Engineer: Which surface of the target, a bacterial cytidine deaminase, does this nanobody cover?

Target: MTSELLQAARKARLKAYAPYSDFSVGCAVRSASGRVFTGVNVENASYGLTVCAERNAIFSMVAAGEYRFHVLLVAAGTDEPVPPCGACLQVMVEFALPDSYVIMAGLGDRVTEKPLIELLPLGFQFPLKGANQ

Starting nanobody: QVQLQESGGGLVQAGGSLRLSCTTSGLTSSISIISWFRQAPGEEREFVGAINPGNGRTDYADSVKGRFTISRDNAKNTFYLQMNSLKTEDTAVYYCAADLNGEFEVSEELLYWGQGTQVTVSS

Computed backbone of the complex, before any changes:
């Protein structure tokens, strides 16, 4: 399972568009139905318009009609695994299951696995009317 | 559709070099990634390396980094695996495989394989 996602994310990373930073990232996300979707970072000269690999992978999943994921693996071109940025974590929270988790990989064999709630414990969600006292 | 043919395998002494070729034909403009894999007898197929033909970016398995290099000859629709400092553990059948453009979902059914070429490294 981790090996499949790692291979998919690393292969996808080769297609990243990062001409300004040379920081290439690939992502593979497994939906609640078990399907796997990929994404890569797409840089813009105006860095605020850059879209991360994690968001693009989730958007590919959503475009295919899948709205929940079990696990998301990010493969960066770094020696050590690095966590997703806060914006990507917030996007993940929107589509997560209660036990969704993130796998972080660099160029080597080390991977780090964390529950999404541990990476963003108080992610924004719309308040539920009448359910919260 | 896309067809792949490996060549250049053979017998080589440890420490030596060998260059494999993967010649592509058919709908080659649709190829997004070319990968090299290898399989020794009784072993599972192992990733060796990959190249994106559109931008030249490469990635390699740890076991071959610094010794193997993937490149492309655009004029011949041919991809190369240059293998240097060969070791006996590099002995395997080597395969090239192609992924096509336009797919965001991972599917093994979209992977196109060559027939393989034998590399034997003697001590």
């Amino acid at each position: 399972m981790t090996s499949e996602l790692l291979q998919a994310a690393r292969k996808a990373r080769l297609k990243a568009y990062a001409p300004y930073s040379d920081f290439s990232v690939g992502c593979a996300v497994r939906s609640a139905s078990g399907r796997v979707f990929t994404g890569v970072n797409v840089e813009n000269a105006s860095y605020g318009l850059t879209v991360c690999a994690e968001r693009n992978a989730i958007f590919s999943m959503v475009a295919a009609g899948e709205y929940r994921f079990h696990v998301l693996l990010v493969a960066a071109g770094t020696d050590e695994p690095v966590p997703p940025c806060g914006a990507c974590l917030q996007v993940m929270v929107e589509f997560a299951l209660p036990d969704s988790y993130v796998i972080m990989a660099g160029l080597g064999d080390r991977v780090t696995e964390k529950p999404l709630i541990e990476l963003l414990p108080l992610g924004f969600q719309f308040p539920l009317k009448g359910a919260n006292q | 559709q896309v067809q792949l043919q490996e060549s250049g395998g053979g017998l080589v002494q440890a420490g030596g070099s060998l260059r494999l070729s993967c010649t592509t034909s058919g709908l080659t403009s649709s190829i997004s990634i070319i990968s090299w894999f290898r399989q020794a007898p009784g072993e599972e197929r192992e990733f060796v390396g990959a190249i994106n033909p559109g931008n030249g970016r490469t990635d390699y398995a740890d076991s071959v980094k610094g010794r193997f290099t993937i490149s492309r000859d655009n004029a011949k629709n041919t991809f190369y695996l240059q293998m240097n400092s060969l070791k006996t553990e590099d002995t395997a059948v080597y395969y090239c495989a192609a992924d096509l453009n336009g797919e965001f979902e991972v599917s093994e059914e979209l992977l196109y394989w060559g027939q393989g070429t034998q590399v034997t490294v003697s001590s």

Analyst: It covers a target helix bearing Arg10, Lys11, Leu14 and Lys15, and a strand running from Arg35 to Thr38. Numbering is sequential along each chain, not an antibody scheme. All structures and outcomes here are computed predictions, untested by experiment.

Engineer: What does A50G+R57Q+F104Y do to the nanobody?

Analyst: Binder Ala50 grazes target Leu14, Arg57 hydrogen-bonds to the target backbone at Leu14 and Ala16, and Phe104 meets target Thr38 and Ser60. Predicted affinity is far lower, with no reliable pose. Losing arginine's reach may matter, but the substitutions cannot be separated.

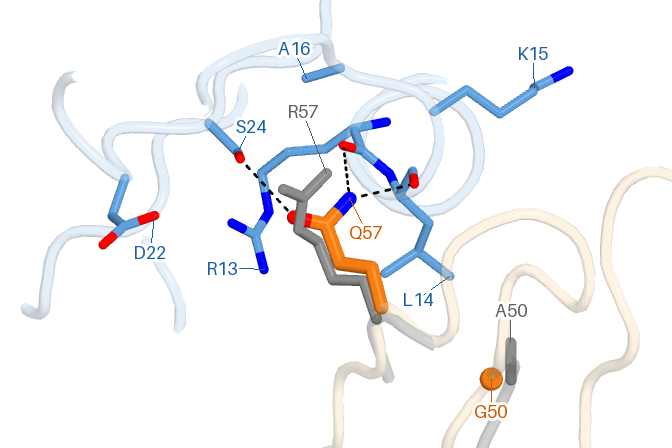
R57Q and A50G near target Leu14 and Ala16, with old side chains gray, new ones orange and target residues blue. Dashes in these pictures mark polar contacts in a single prediction; the description keeps to bonds found in a majority of the models.

Engineer: And D59I+F104L?

Analyst: Binder Asp59, in CDR2, rests against target Leu14, while Phe104, in CDR3, pairs its backbone with target Thr38. This mutant is predicted to improve binding and becomes the parent, the design that further substitutions build on. Leu104 keeps the pairing, and Ile59 touches target Arg10 as well as Leu14, plausibly suiting their hydrocarbon portions. Binder Ser35 and Phe47 gain contacts with target Lys11.

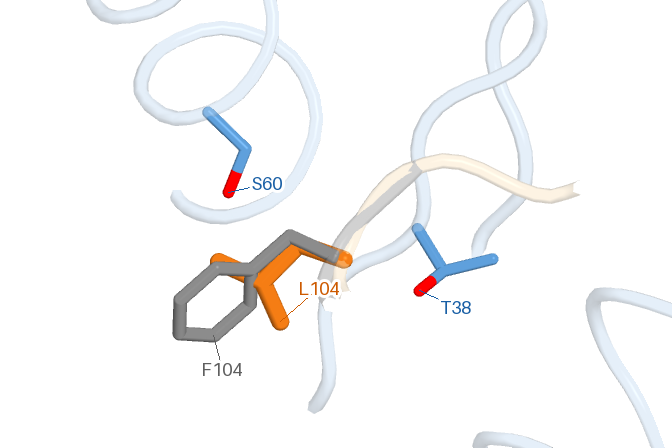
F104L beside target Thr38 and Ser60.

Engineer: How does R57G+V106L fare?

Analyst: Binder Arg57 now touches target Leu14 and hydrogen-bonds to target Ser24; Val106 pairs its backbone with target Val36. Predicted affinity is much lower, and no dependable pose emerges. Glycine removes a side chain, and leucine may fit the strand less well than valine.

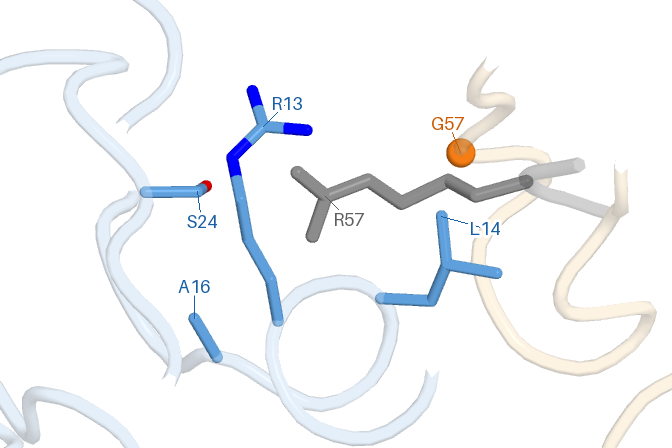
R57G with target Arg13, Leu14 and Ser24.

Engineer: What about A50G+R57N?

Analyst: Binder Ala50 skims target Lys11 and Leu14, and Arg57 reaches target Ser24. The pair is predicted to impair binding severely, leaving the pose uncertain. Every mutant replacing Arg57 fares badly, which suggests its length matters, though none changes it alone.

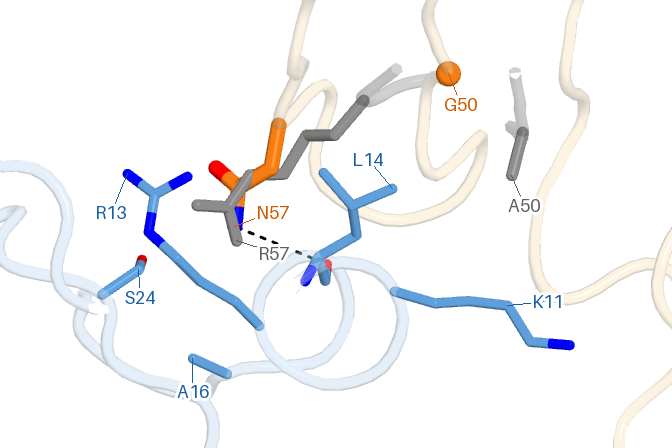
R57N and A50G near target Lys11, Leu14 and Ser24.

Engineer: And T58F by itself?

Analyst: Binder Thr58, in CDR2, only brushes target Leu14. Predicted affinity falls sharply, without a trustworthy pose. So slight a contact does not explain the loss.

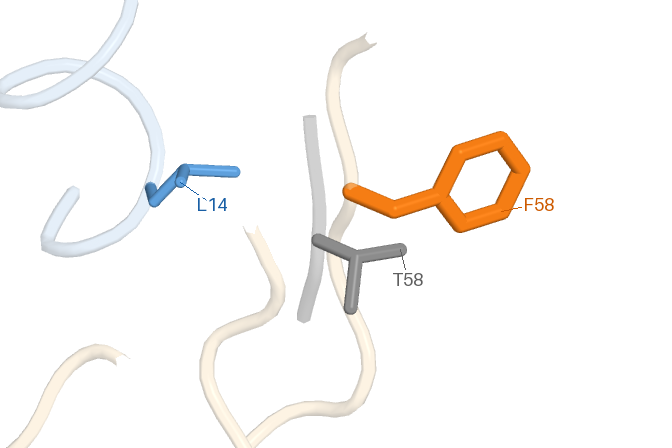
T58F beside target Leu14.

Engineer: What happens with D99T?

Analyst: Binder Asp99, in CDR3, forms a salt bridge with target Lys11. Threonine is predicted to impair binding greatly. No convincing complex emerges, probably because a neutral side chain cannot balance the lysine's charge.

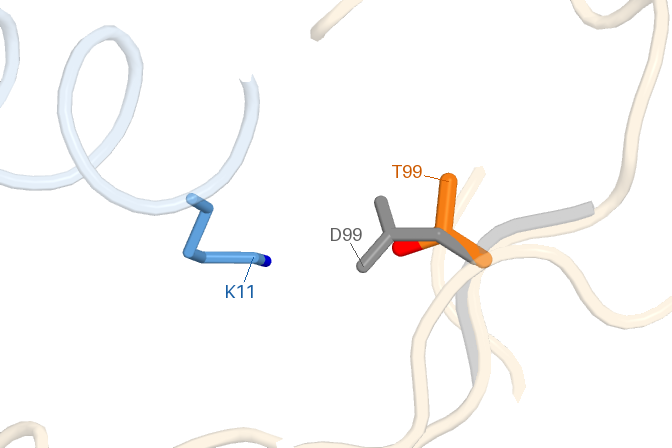
D99T overlaid on the parent's pose, with target Lys11.

Engineer: How about I51T+L104F?

Analyst: Binder Ile51 grazes target Leu14, and Leu104 contacts target Thr38 and Ser60. Predicted affinity is essentially unchanged, so the parent stays. Phe104 adds hydrogen bonding to Thr38 but loses the Ser60 contact, and binder Ser35 loses its bond to target Lys11. These changes may offset each other.

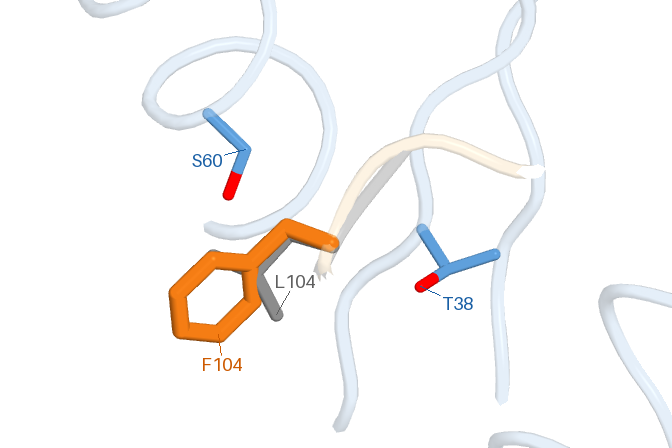
L104F with target Thr38 and Ser60.

Engineer: What does T28I+D99E+L104M do?

Analyst: Binder Thr28, in CDR1, has no lasting target contact, Asp99 pairs with target Lys11, and Leu104 meets target Thr38 and Ser60. Predicted affinity is higher, making this the parent. Ile28 still makes no steady contact, Glu99 and Met104 keep the same partners, and binder Ser35 loses its bond to Lys11. Longer, flexible side chains might reach more comfortably, but the contacts single out no cause.

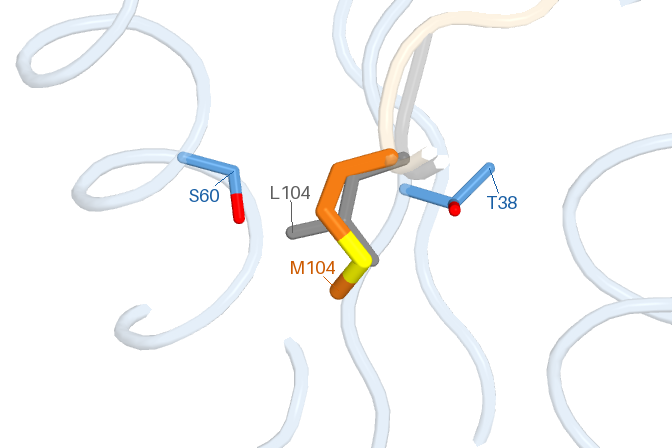
L104M beside target Thr38 and Ser60.

Engineer: And I33W+T58F+V106M?

Analyst: Binder Ile33, in CDR1, lies against target Leu14 and Lys15, Thr58 brushes Leu14, and Val106 touches target Ala8 and Val36. The combination is predicted to impair binding heavily, with no settled pose. T58F was damaging alone and could suffice here.

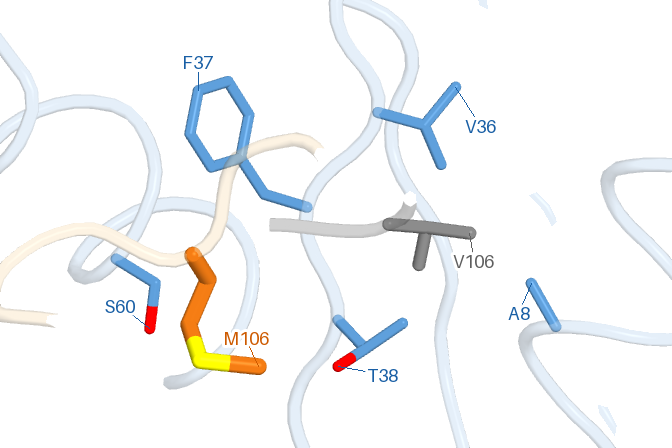
V106M overlaid on the parent's pose, near target Ala8 and Val36.

Engineer: What about I33A+I59W?

Analyst: Both binder isoleucines touch target Leu14, and Ile59 also meets target Arg10 and Lys11. Predicted affinity is far lower, and the placement is unresolved. Alanine may leave a gap, or tryptophan may crowd the helix.

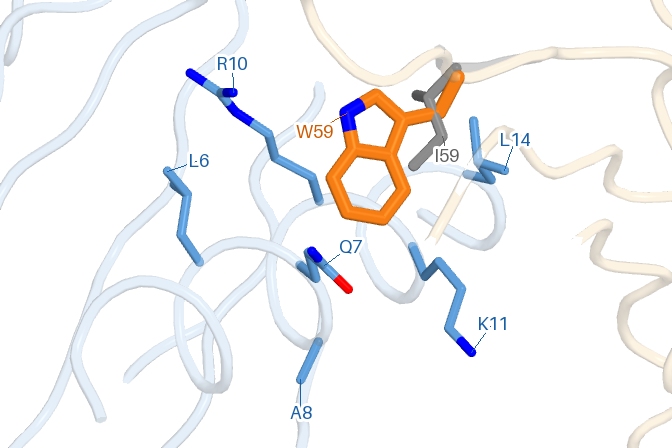
I59W overlaid on the parent's pose, with target Arg10, Lys11 and Leu14.

Engineer: How does E99W+M104T+E105W fare?

Analyst: Binder Glu99 and Glu105 form salt bridges with target Lys11 and Arg35 respectively, while Met104 touches target Thr38 and Ser60. A steep drop in affinity is predicted, without a credible pose. Removing both acids is a likely cause, though the added bulk or the threonine may contribute.

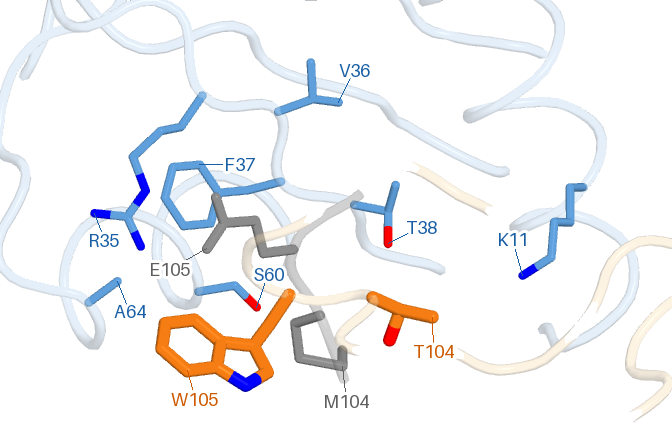
E105W and M104T near target Arg35, Phe37 and Thr38.

Engineer: And I33E+E105L?

Analyst: Binder Ile33 covers target Leu14 and Lys15; Glu105 lies along target Arg35 and Phe37. This is predicted to impair binding markedly, and the pose is unreliable. Leucine cannot form the salt bridge, and a charge beside Leu14 may be costly to bury.

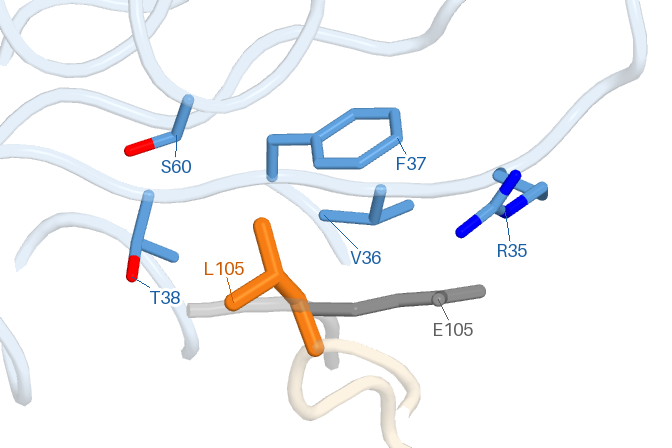
E105L with target Arg35 and Phe37.

Engineer: What happens with S32T+S35F?

Analyst: These CDR1 serines lightly touch target Lys15 and Lys11 respectively. Predicted affinity is much lower, with no clear placement. Phenylalanine perhaps crowds the space around Lys11, although its effect is not isolated.

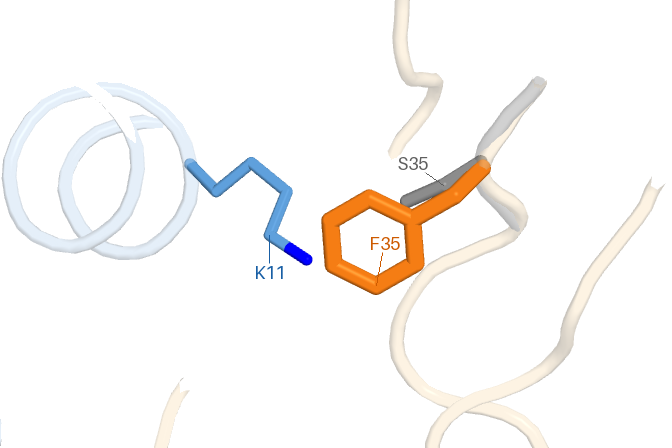
S35F overlaid on the parent's pose, beside target Lys11.

Engineer: What about I59D?

Analyst: Binder Ile59 spans target Arg10, Lys11 and Leu14. Restoring aspartate is predicted to impair binding. It retains only Leu14, and new contacts from binder Phe37 to target Gln7 and binder Lys65 to target Leu107 do not compensate. This single substitution suggests that nonpolar coverage of the helix matters here.

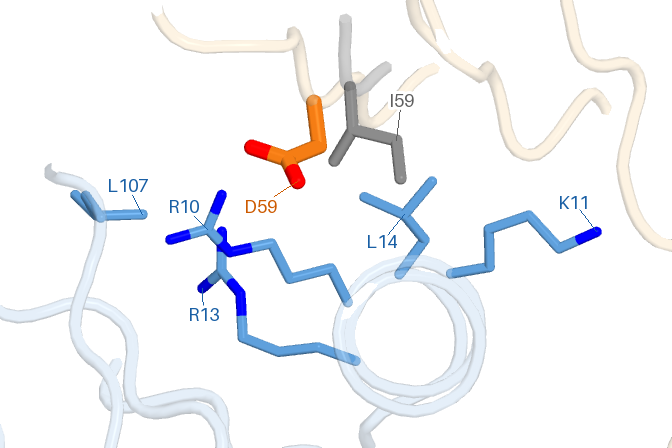
I59D near target Arg10, Lys11 and Leu14.

Engineer: And I59M?

Analyst: It replaces the same isoleucine against that helix. Methionine is predicted to improve binding, and this mutant becomes the parent. Met59 keeps target Arg10, Lys11 and Leu14, while binder Val106 loses touch with target Ala8. An unbranched nonpolar chain may follow the surface more closely, though the contacts alone do not show why it gains.

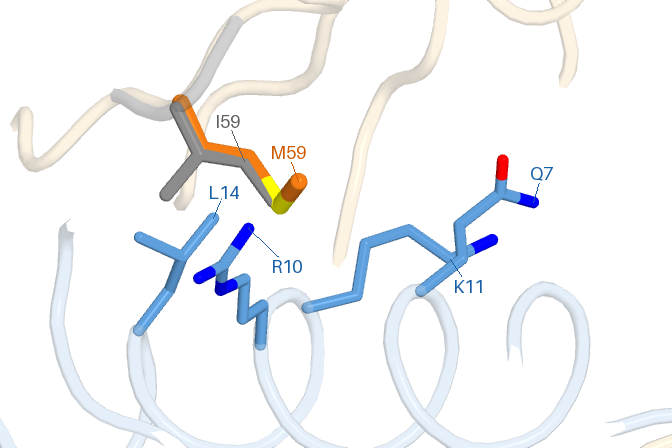
I59M with target Arg10, Lys11 and Leu14.

Engineer: How about I33R+I51W+N55G?

Analyst: Binder Ile33 touches target Lys11, Leu14 and Lys15, Ile51 skims Leu14, and Asn55 hydrogen-bonds to that leucine's backbone. Predicted affinity is far lower, and no firm pose results. Arginine may repel the lysines, and glycine cannot supply asparagine's side-chain bond.

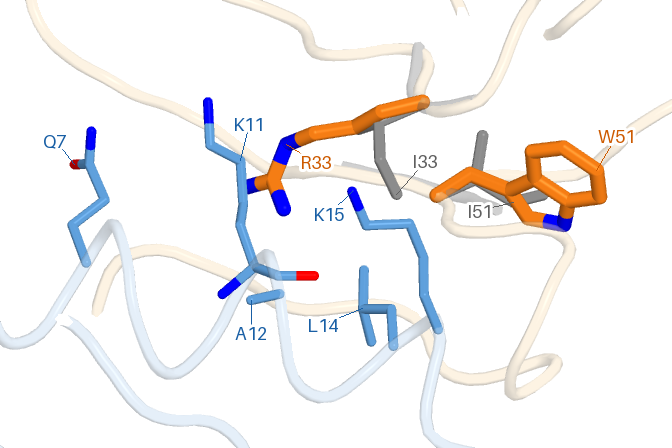
I33R and I51W overlaid on the parent's pose, near target Lys11, Leu14 and Lys15.

Engineer: What does T58W do?

Analyst: Binder Thr58 still makes only glancing contact with target Leu14. Predicted affinity is lower. Tryptophan touches Leu14 just as lightly, and binder Val106 regains target Ala8. With phenylalanine also unfavorable, aromatic residues here may disturb the nanobody's own CDR2.

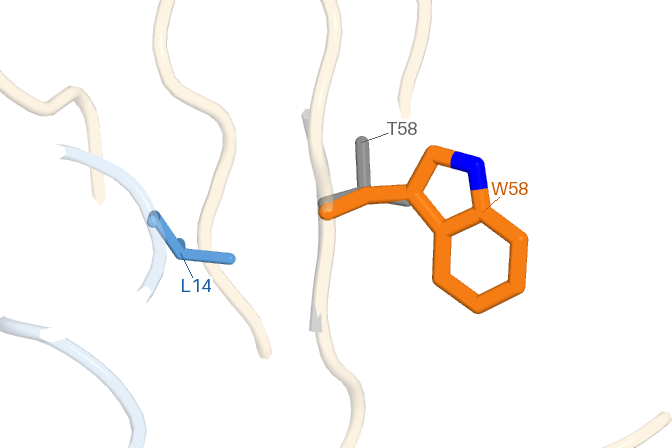
T58W beside target Leu14.

Engineer: Which design comes out best overall?

Analyst: The one carrying T28I+D59M+D99E+F104M. Its predicted affinity is far higher than the starting nanobody's, and its interface is modelled with moderate confidence.

Final nanobody: QVQLQESGGGLVQAGGSLRLSCTTSGLISSISIISWFRQAPGEEREFVGAINPGNGRTMYADSVKGRFTISRDNAKNTFYLQMNSLKTEDTAVYYCAAELNGEMEVSEELLYWGQGTQVTVSS

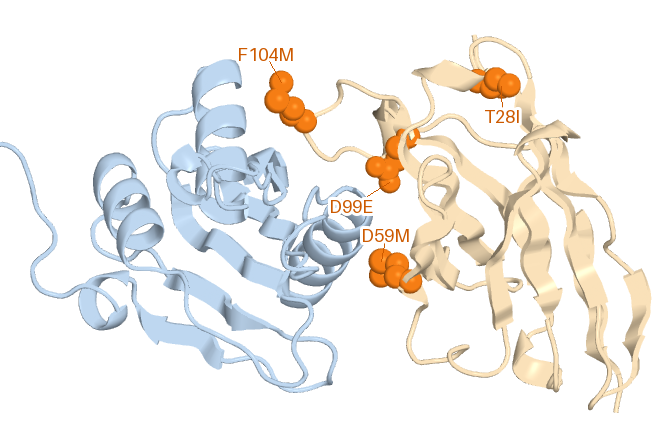
The final complex, with the target pale blue, the binder pale orange and side chains that differ from the start as orange spheres.

Engineer: What does this target want from a binder?

Analyst: The predictions favor medium-sized nonpolar side chains against the target helix around Leu14: isoleucine at binder position 33, and at 59 methionine over isoleucine over aspartate. They favor an acid at binder 99 for target Lys11 and, less certainly, at 105 for target Arg35.

Binder Met104 and Val106 hold the target strand through backbone bonds to Thr38 and Val36, and leucine or phenylalanine at 104 also keeps that pairing. The best design retains hydrogen bonds from binder Asn52 and Asn55 to the target Leu14 backbone, and from binder Arg57 to target Ser24.

In the binder, the predictions argue against aromatics at 58 and losing the charge at 99. On evidence from combined substitutions only, they also discourage shortening Arg57, putting a charge at 33, and adding large rings at 35 or 59.